Side-chain changes in a minibinder against an archaeal IS200-like transposase

The target was an archaeal protein containing a transposase IS200-like domain. Its binding site was a largely helical surface, rich in lysine and arginine, with a few hydrophobic residues among them and loops at its edges.

Target sequence: MDLRSYNHGYGQLCYHIVSTPKYRFDIFRDCEIKSACERIFREIAKANGFVIHELQVMPDHFHLFVGFGPNTCPSKVIRLFKGISARKLFQEFPRIRRRLWGGHFWSRGKFFRSVGNVTADTVKHYIANSQGDWMGILKAEEVLVKQSDSQTTLRDFAA

The starting minibinder, 73 residues long: MTVREQVREAARASTDPDLRAYYAYLHDLFFVDDYDNGGETDADMAVDVARVLLAFTDDPADRAALLRILRAQ

Co-folded model of the target and the binder:
């Protein structure tokens, strides 16, 4: 049996995953860090047999559209992406610790949902229609405050 | 000893402070951050942590300890 058949065929699940850096810091405005994140995510996917259908890294969050086999749950996938990428990003860019001094790159919580066809139009739709959902799951007050202005209270909620 | 306890002890026994710090992060990510596990047990998650640690260490003693845990699974 072709291992890729369970990742391509009918009934294969694709998930939309969103996460944000700790404190919703806009770390990916740094193009080197953004490009490294994109490369690292592709390496993780290849090493684990995941298929990235689409990846959009925004200044303060990412949207990952990824397919994986039926013996892997979405929680495991997001933990692997977060755990491995955090290590590699801190190793490649020690300066990140100046802003993310708690030792965690990514915020707590997780957002994922199953999605259908991943095309340019459906990606736009999924992104537009998920913002309230992932903000709520990822402690939306921290995310919304960062998007509107900077405030010291974000540190109290992020600890 | 549970698999989770075995992985913790292997990490704490490591002489590599970077491995110990990385385990602390993985512990928080896998066990503390209150993730919906989708039916995974503590043992399943501990096996994942061991595999991730094994991918990032070159220390022969650490690798041997992690491999002993994984082979028993």
């Amino acid at each position: 049996m072709d291992l890729r058949s369970y990742n391509h065929g009918y009934g294969q699940l694709c998930y939309h995953i969103v996460s944000t850096p700790k404190y919703r810091f806009d770390i990916f405005r740094d193009c080197e860090i953004k490009s490294a994140c994109e490369r690292i995510f592709r390496e993780i996917a290849k090493a684990n047999g995941f298929v990235i259908h689409e990846l959009q890294v925004m200044p303060d969050h990412f949207h990952l559209f990824v397919g994986f086999g039926p013996n892997t749950c979405p929680s495991k996938v997001i933990r692997l992406f977060k755990g491995i990428s955090a290590r590699k990003l801190f190793q490649e860019f020690p300066r990140i610790r100046r802003r993310l001094w708690g030792g965690h790159f990514w915020s707590r919580g997780k957002f994922f949902r199953s999605v259908g066809n991943v095309t340019a139009d459906t990606v736009k739709h999924y992104i537009a229609n998920s913002q309230g959902d992932w903000m709520g799951i990822l402690k939306a007050e921290e995310v919304l405050v960062k998007q509107s202005d900077s405030q010291t209270t974000l540190r109290d909620f992020a600890a | 000893m549970t698999v989770r306890e075995q992985v913790r002890e292997a990490a704490r026994a490591s002489t590599d402070p970077d491995l110990r710090a990385y385990y602390a992060y993985l512990h928080d990510l896998f066990f503390v951050d209150d993730y919906d596990n989708g039916g995974e047990t503590d043992a399943d998650m501990a096996v994942d942590v061991a595999r991730v640690l094994l991918a990032f260490t070159d220390d022969p003693a650490d690798r041997a300890a992690l491999l002993r845990i994984l082979r028993a699974q």

All structures and binding effects described here were predicted by computation, and none was measured in a laboratory. Each design was made from, and compared with, the best so far, called the reference. Changes always concern the binder, which approached the site with helix 2, helix 3 and the loop between them. Residues numbered 73 or higher below belong to the target.

The first design, Phe30→His/Phe56→Leu, was predicted to diminish binding sharply. In the starting binder, Phe30 of helix 2 lay against Arg79, and Phe56 of helix 3 covered Ile84, Arg87 and Lys88. The variant could not be placed reliably on the target, and either change may have spoiled this packing.

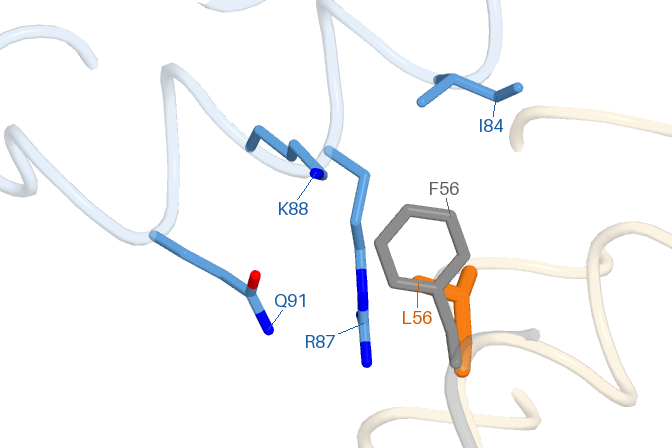
Phe56→Leu, with the old side chain in gray, the new in orange, and target Ile84, Arg87, Lys88 and Gln91 in blue. Dashes in these pictures mark polar contacts in a single prediction; the text goes by what most predictions agree on, which may be fewer bonds.

Glu40→Tyr also greatly diminished predicted binding. From the loop, Glu40 had touched Cys73 and formed a salt bridge with Arg79. No dependable pose emerged, but removing an acid beside Arg79 without replacing it was a plausible cause.

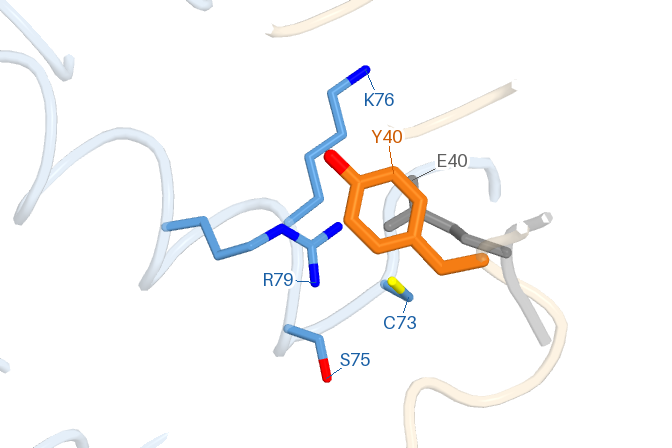
Glu40→Tyr beside target Cys73, Ser75, Lys76 and Arg79.

With Phe30→Tyr/Asn37→Gln, binding was predicted to diminish. One change added a hydroxyl to the ring against Arg79, and the other lengthened a loop residue that had only grazed Cys73, Ser75 and Arg79. The modelled complex was too uncertain to explain the loss.

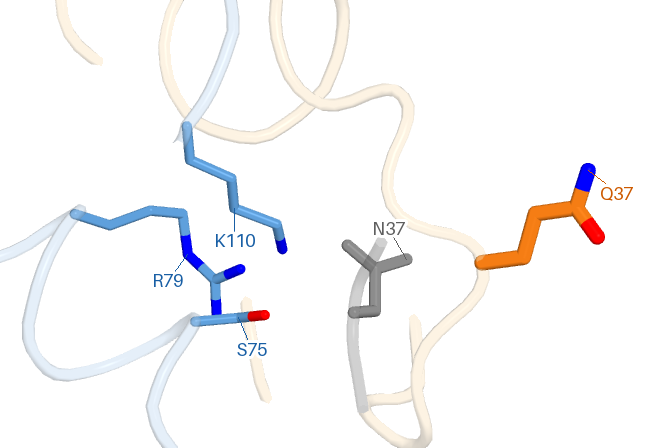
Asn37→Gln near target Ser75, Arg79 and Lys110.

Met45→Lys, in helix 3, was predicted to boost binding greatly, and this design became the reference. Lysine rested against Arg79 as methionine had, but brought two positive charges together, so the local contact did not explain the gain. Shifts elsewhere may have contributed: binder Asp18 formed a salt bridge with Arg87, Ala24 met Phe157, and Arg51 no longer sat near the like charge of Lys76.

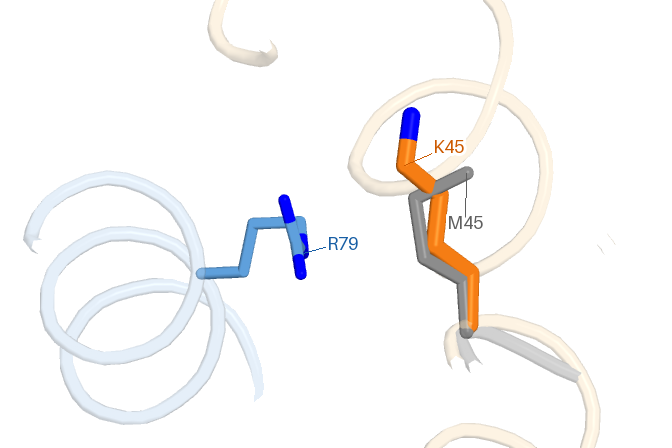
Met45→Lys next to target Arg79.

Tyr25→Phe/Glu40→Asn strongly diminished computed binding. Tyr25 of helix 2, which had leaned on Ala86 and His104, lost its hydroxyl, while position 40 lost the charge that paired with Arg79. No trustworthy pose resulted, and the two effects could not be separated.

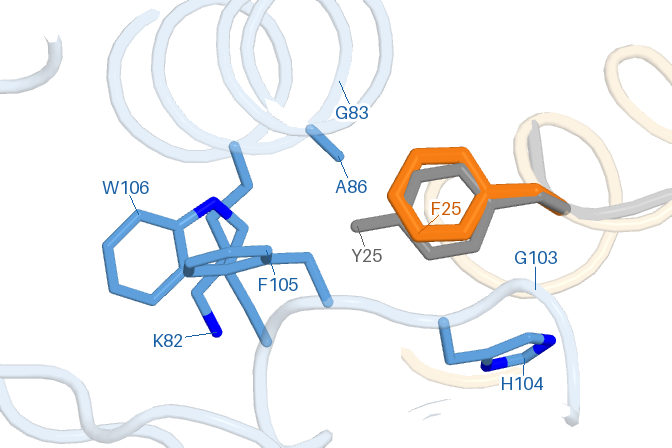
Tyr25→Phe among target Lys82, Gly83, Ala86 and His104.

Tyr35→Leu left predicted binding essentially unchanged, and the reference kept its tyrosine. This loop residue had touched Lys110, whereas leucine found no lasting partner, and binder Ala24 parted from Phe157. Neither contact appeared essential in this setting.

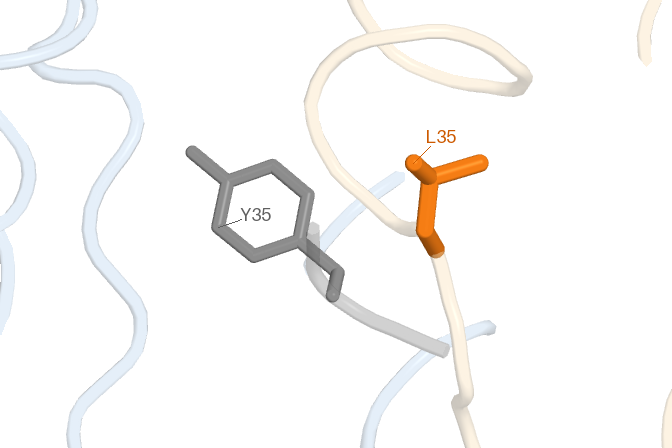
Tyr35→Leu, with no target residue near enough to be drawn.

Phe30→Met/Phe56→Tyr was predicted to diminish binding severely. A flexible chain replaced the ring against Arg79, and a hydroxyl was added to the ring beside Ile84, Arg87 and Lys88. Either could have disturbed nonpolar packing, though the variant's position remained unresolved.

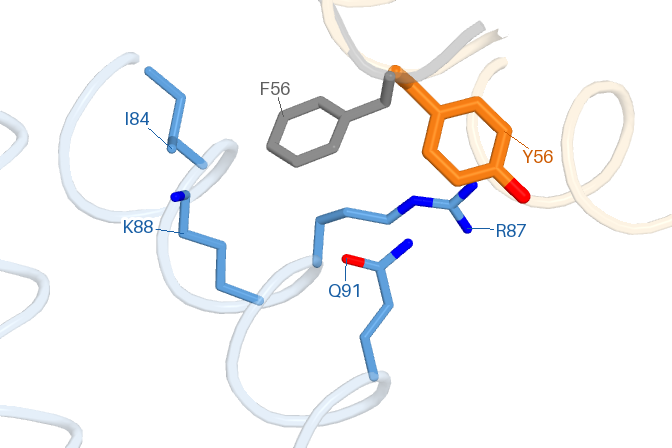
Phe56→Tyr with target Ile84, Arg87, Lys88 and Gln91.

For Glu40→Gln/Lys45→Glu, predicted binding was much diminished. The pair removed the acid that bridged to Arg79 and placed another at position 45, near the same arginine. Although this looked reasonable on charge alone, it yielded no reliable complex.

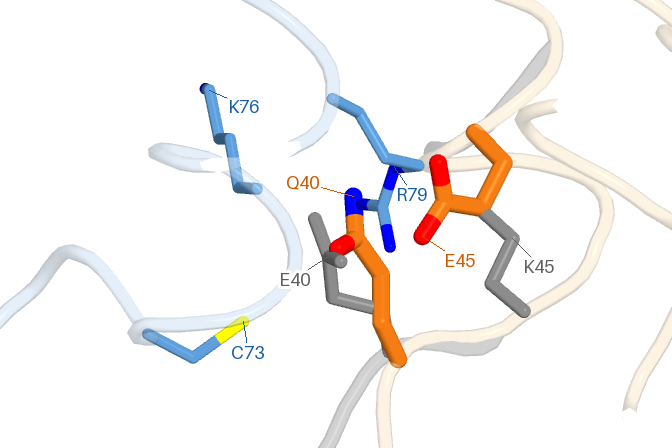
Glu40→Gln/Lys45→Glu beside target Cys73, Lys76 and Arg79.

Asp48→Glu, in helix 3, diminished modelled binding. The longer acid kept the salt bridge to Lys76 and added packing against Lys76 and Leu80, while binder Asp28 gained a hydrogen bond to His104. These extra contacts did not account for the decline.

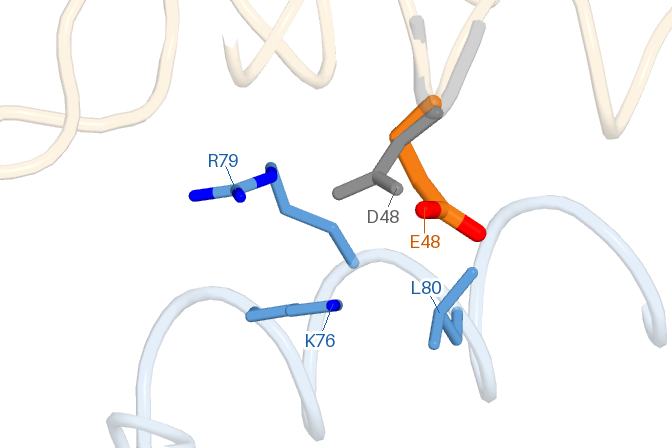
Asp48→Glu near target Lys76, Arg79 and Leu80.

Two changes in helix 2, Ala21→Gly/Asp28→Glu, were predicted to diminish binding. Glycine lost alanine's faint contact with Phe157, while Glu28 kept a salt bridge to Arg108 and escaped the like charge of Asp149. Elsewhere, binder Asp33 gained hydrogen bonds to Gly109 and Lys110, and Lys45 ceased to rest on Arg79. Glycine's tendency to loosen helices may have outweighed the gains.

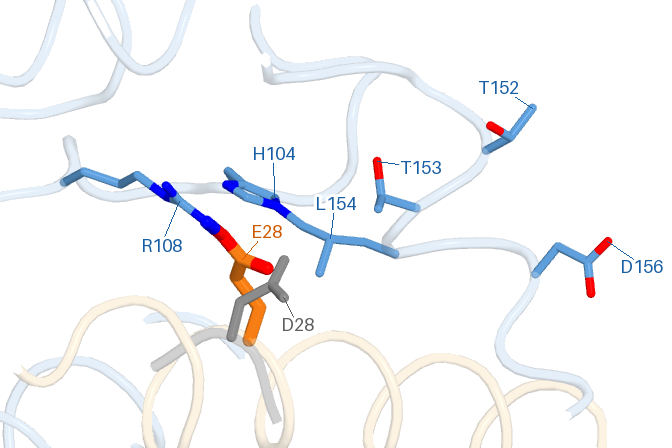
Asp28→Glu with nearby target residues, including His104 and Arg108.

Lys45→Leu/Asp48→Glu greatly diminished predicted binding. Leucine hardly reached Arg79, and Glu48 again met Lys76 and Leu80. Binder Tyr25 and Asp28 gained hydrogen bonds, but Ala24 lost Phe157 and Glu40 lost Cys73. Because Glu48 alone had cost less, replacing the lysine probably added to the damage.

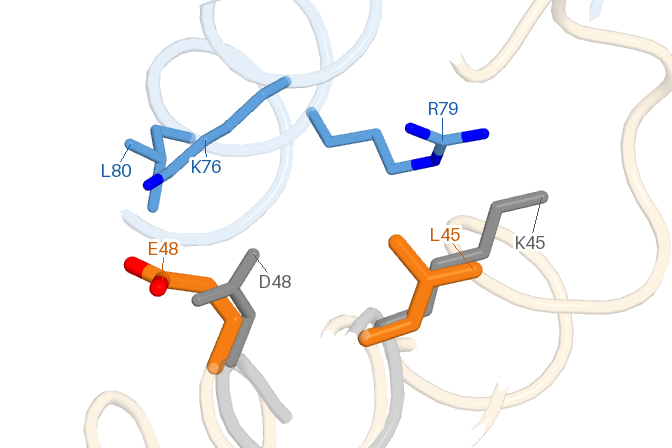
Lys45→Leu/Asp48→Glu facing target Lys76, Arg79 and Leu80.

Tyr25→Leu/Glu40→Pro was expected to diminish binding steeply. It removed both the ring against Ala86 and His104 and the acid paired with Arg79, and proline may also have distorted the loop. No credible pose was available to check these explanations.

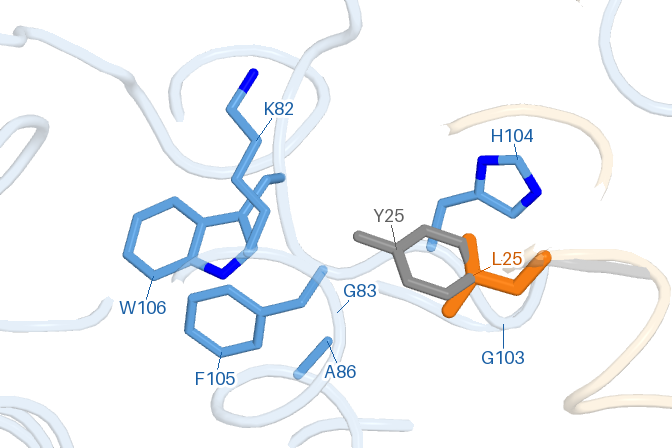
Tyr25→Leu among target Lys82, Gly83, Ala86 and His104.

Ala21→Glu/Phe30→Trp was predicted to boost binding, and both changes joined Lys45 in the reference. Where alanine had only brushed Phe157, Glu21 formed a salt bridge with Arg97. The larger ring of Trp30 kept Arg79 and extended to Leu80. Binder Asp28 gained a hydrogen bond to His104, although Leu29 and Lys45 stopped packing against Arg79. The new charge pair, the broader ring or both could have supplied the benefit.

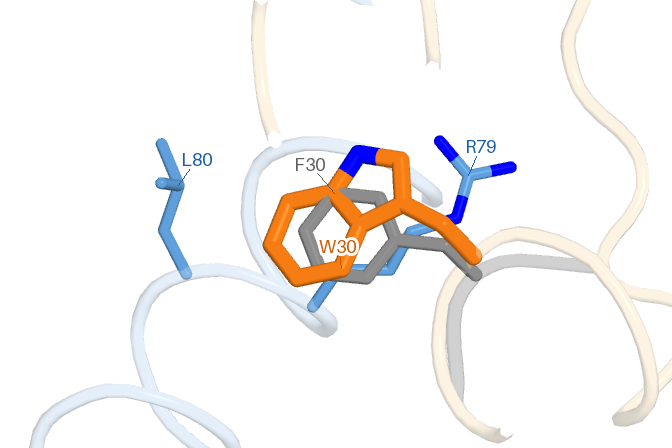
Phe30→Trp beside target Arg79 and Leu80.

With Leu29→Tyr/Tyr35→Trp, computed binding was sharply diminished. In the reference, Leu29 of helix 2 lay against Lys82, while Tyr35 touched Arg79 and Lys110 and hydrogen-bonded to Lys82. Enlarging both may have crowded this region, but the variant could not be positioned with confidence.

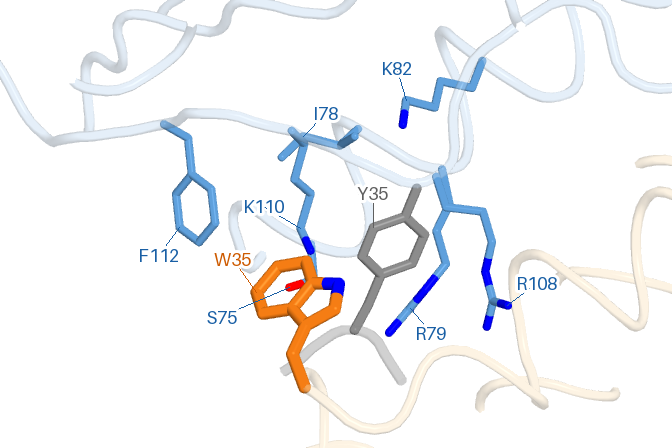
Tyr35→Trp among target residues including Arg79, Lys82, Lys110 and Phe112.

Asp33→Arg was predicted to diminish binding greatly. The loop aspartate had nestled against Arg108 in a salt bridge. Reversing its charge probably turned attraction into repulsion, and no well-defined complex was obtained.

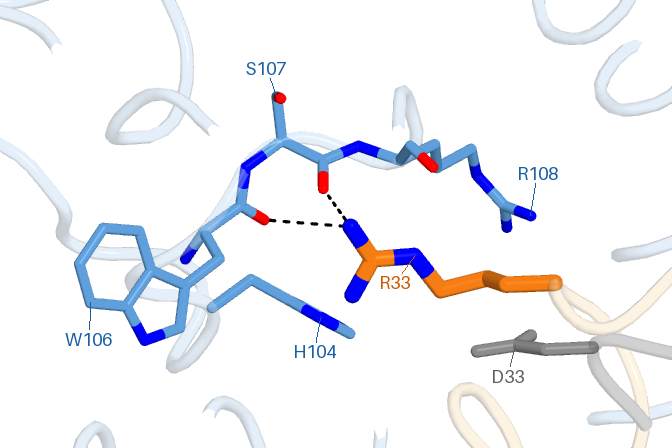
Asp33→Arg near target His104, Trp106, Ser107 and Arg108.

Glu21→Gln/Lys45→Asp left predicted binding heavily diminished. Glutamine lacked the charge that had paired with Arg97, while aspartate replaced the positive charge beside Arg79. The pose was uncertain, and as in the earlier design with an acid at position 45, the simultaneous loss of a salt bridge obscured the cause.

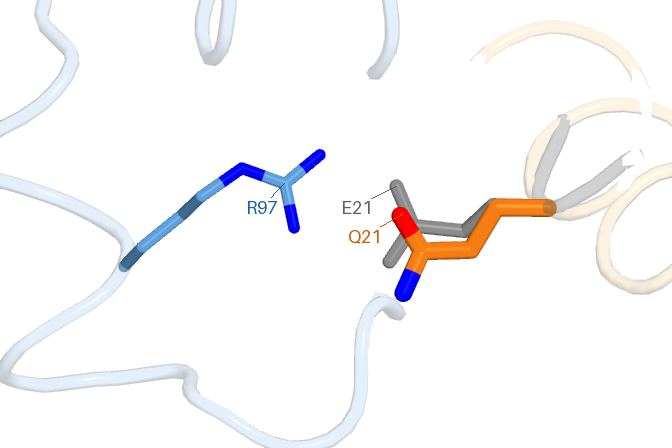
Glu21→Gln next to target Arg97.

Tyr22→Gln, in helix 2, strongly diminished modelled binding. Glutamine still lay against Arg87 but lost tyrosine's hydrogen bond to the backbone of Gly83, and a new contact between binder Ala24 and Leu154 did not compensate. The long, rigid tyrosine seemed suited to delivering a hydroxyl to the backbone that glycine left exposed.

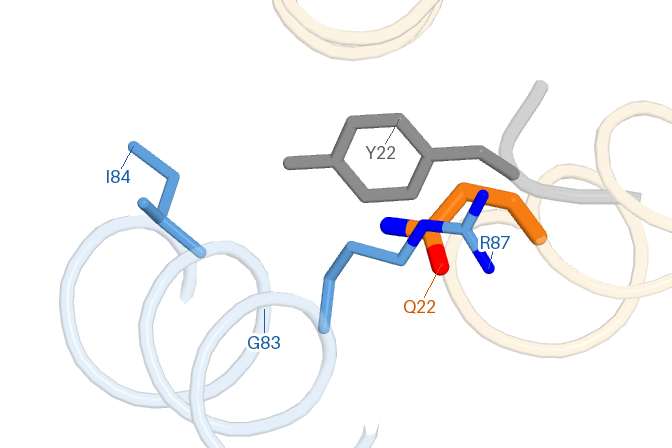
Tyr22→Gln with target Gly83, Ile84 and Arg87.

Tyr25→Leu/Asp28→Met was predicted to diminish binding severely. Both original residues had touched His104, with Asp28 hydrogen-bonding to it and Tyr25 also covering Ala86. Losing both partners of the histidine may explain why no reliable pose was found.

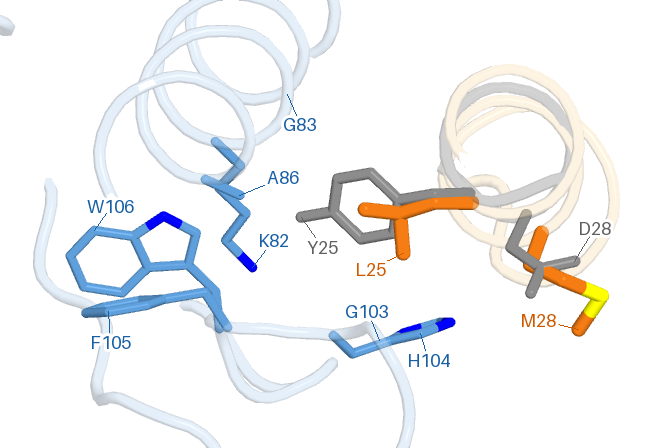
Tyr25→Leu/Asp28→Met among target Lys82, Ala86, His104 and Trp106.

Asn37→Asp/Glu40→Tyr boosted predicted binding and became the reference. Asn37 had only skimmed Cys73 and Ser75, but Asp37 hydrogen-bonded to Ser75 and formed a salt bridge with Arg79. Tyr40 gave up glutamate's bridge and lay against Cys73 and Lys76. The backbones of binder Leu29 and Trp30 also gained hydrogen bonds to Arg79. Glu40→Tyr alone had fared badly in the starting binder, so Asp37 probably took over the charge pairing and freed position 40 for packing, although the intervening changes may also have mattered.

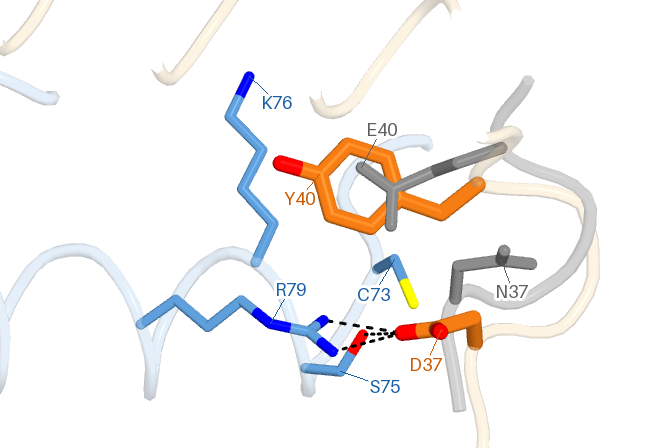
Asn37→Asp/Glu40→Tyr beside target Cys73, Ser75, Lys76 and Arg79.

This last design was the best overall. It carried Ala21→Glu/Phe30→Trp/Asn37→Asp/Glu40→Tyr/Met45→Lys, which together were predicted to boost binding greatly over the start, with a confidently modelled interface.

Final sequence: MTVREQVREAARASTDPDLREYYAYLHDLWFVDDYDDGGYTDADKAVDVARVLLAFTDDPADRAALLRILRAQ

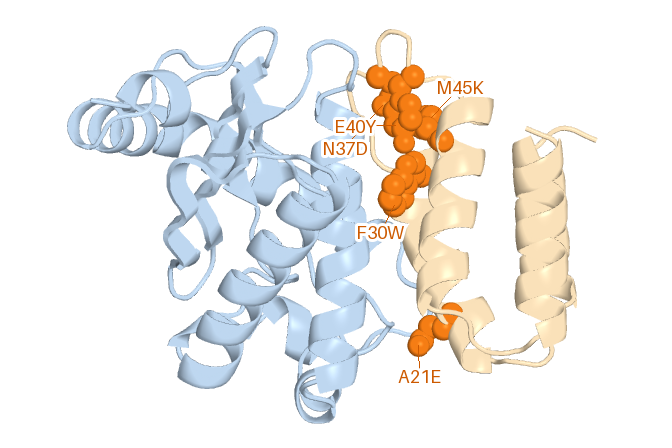
The whole final complex, with the target in pale blue, the binder in pale orange and side chains that differ from the start as orange spheres.

Against this basic site, the predictions favored well-placed acids: binder Asp18 for Arg87, Glu21 for Arg97, Asp33 for Arg108, Asp37 for Arg79 and Asp48 for Lys76, with Asp28 hydrogen-bonded to His104. Between them, they favored aromatic and hydrophobic side chains. Tyr22 and Tyr25 reached the target backbone, Leu29 and Trp30 flanked Arg79, Val52 and Phe56 covered Ile84, and Tyr40 met Cys73 and Lys76. Several of these were never changed alone, so their individual worth remained uncertain. Position 35 tolerated leucine in an earlier reference, and position 45 favored lysine despite the neighboring arginine.

The predictions disfavored leaving Arg79 without an acid at position 37 or 40, reversing the charge of Asp33, replacing Tyr22 with glutamine and lengthening Asp48. Less certainly, because the changes came in pairs, they also disfavored altering Tyr25 or Phe56 and enlarging positions 29 and 35 together.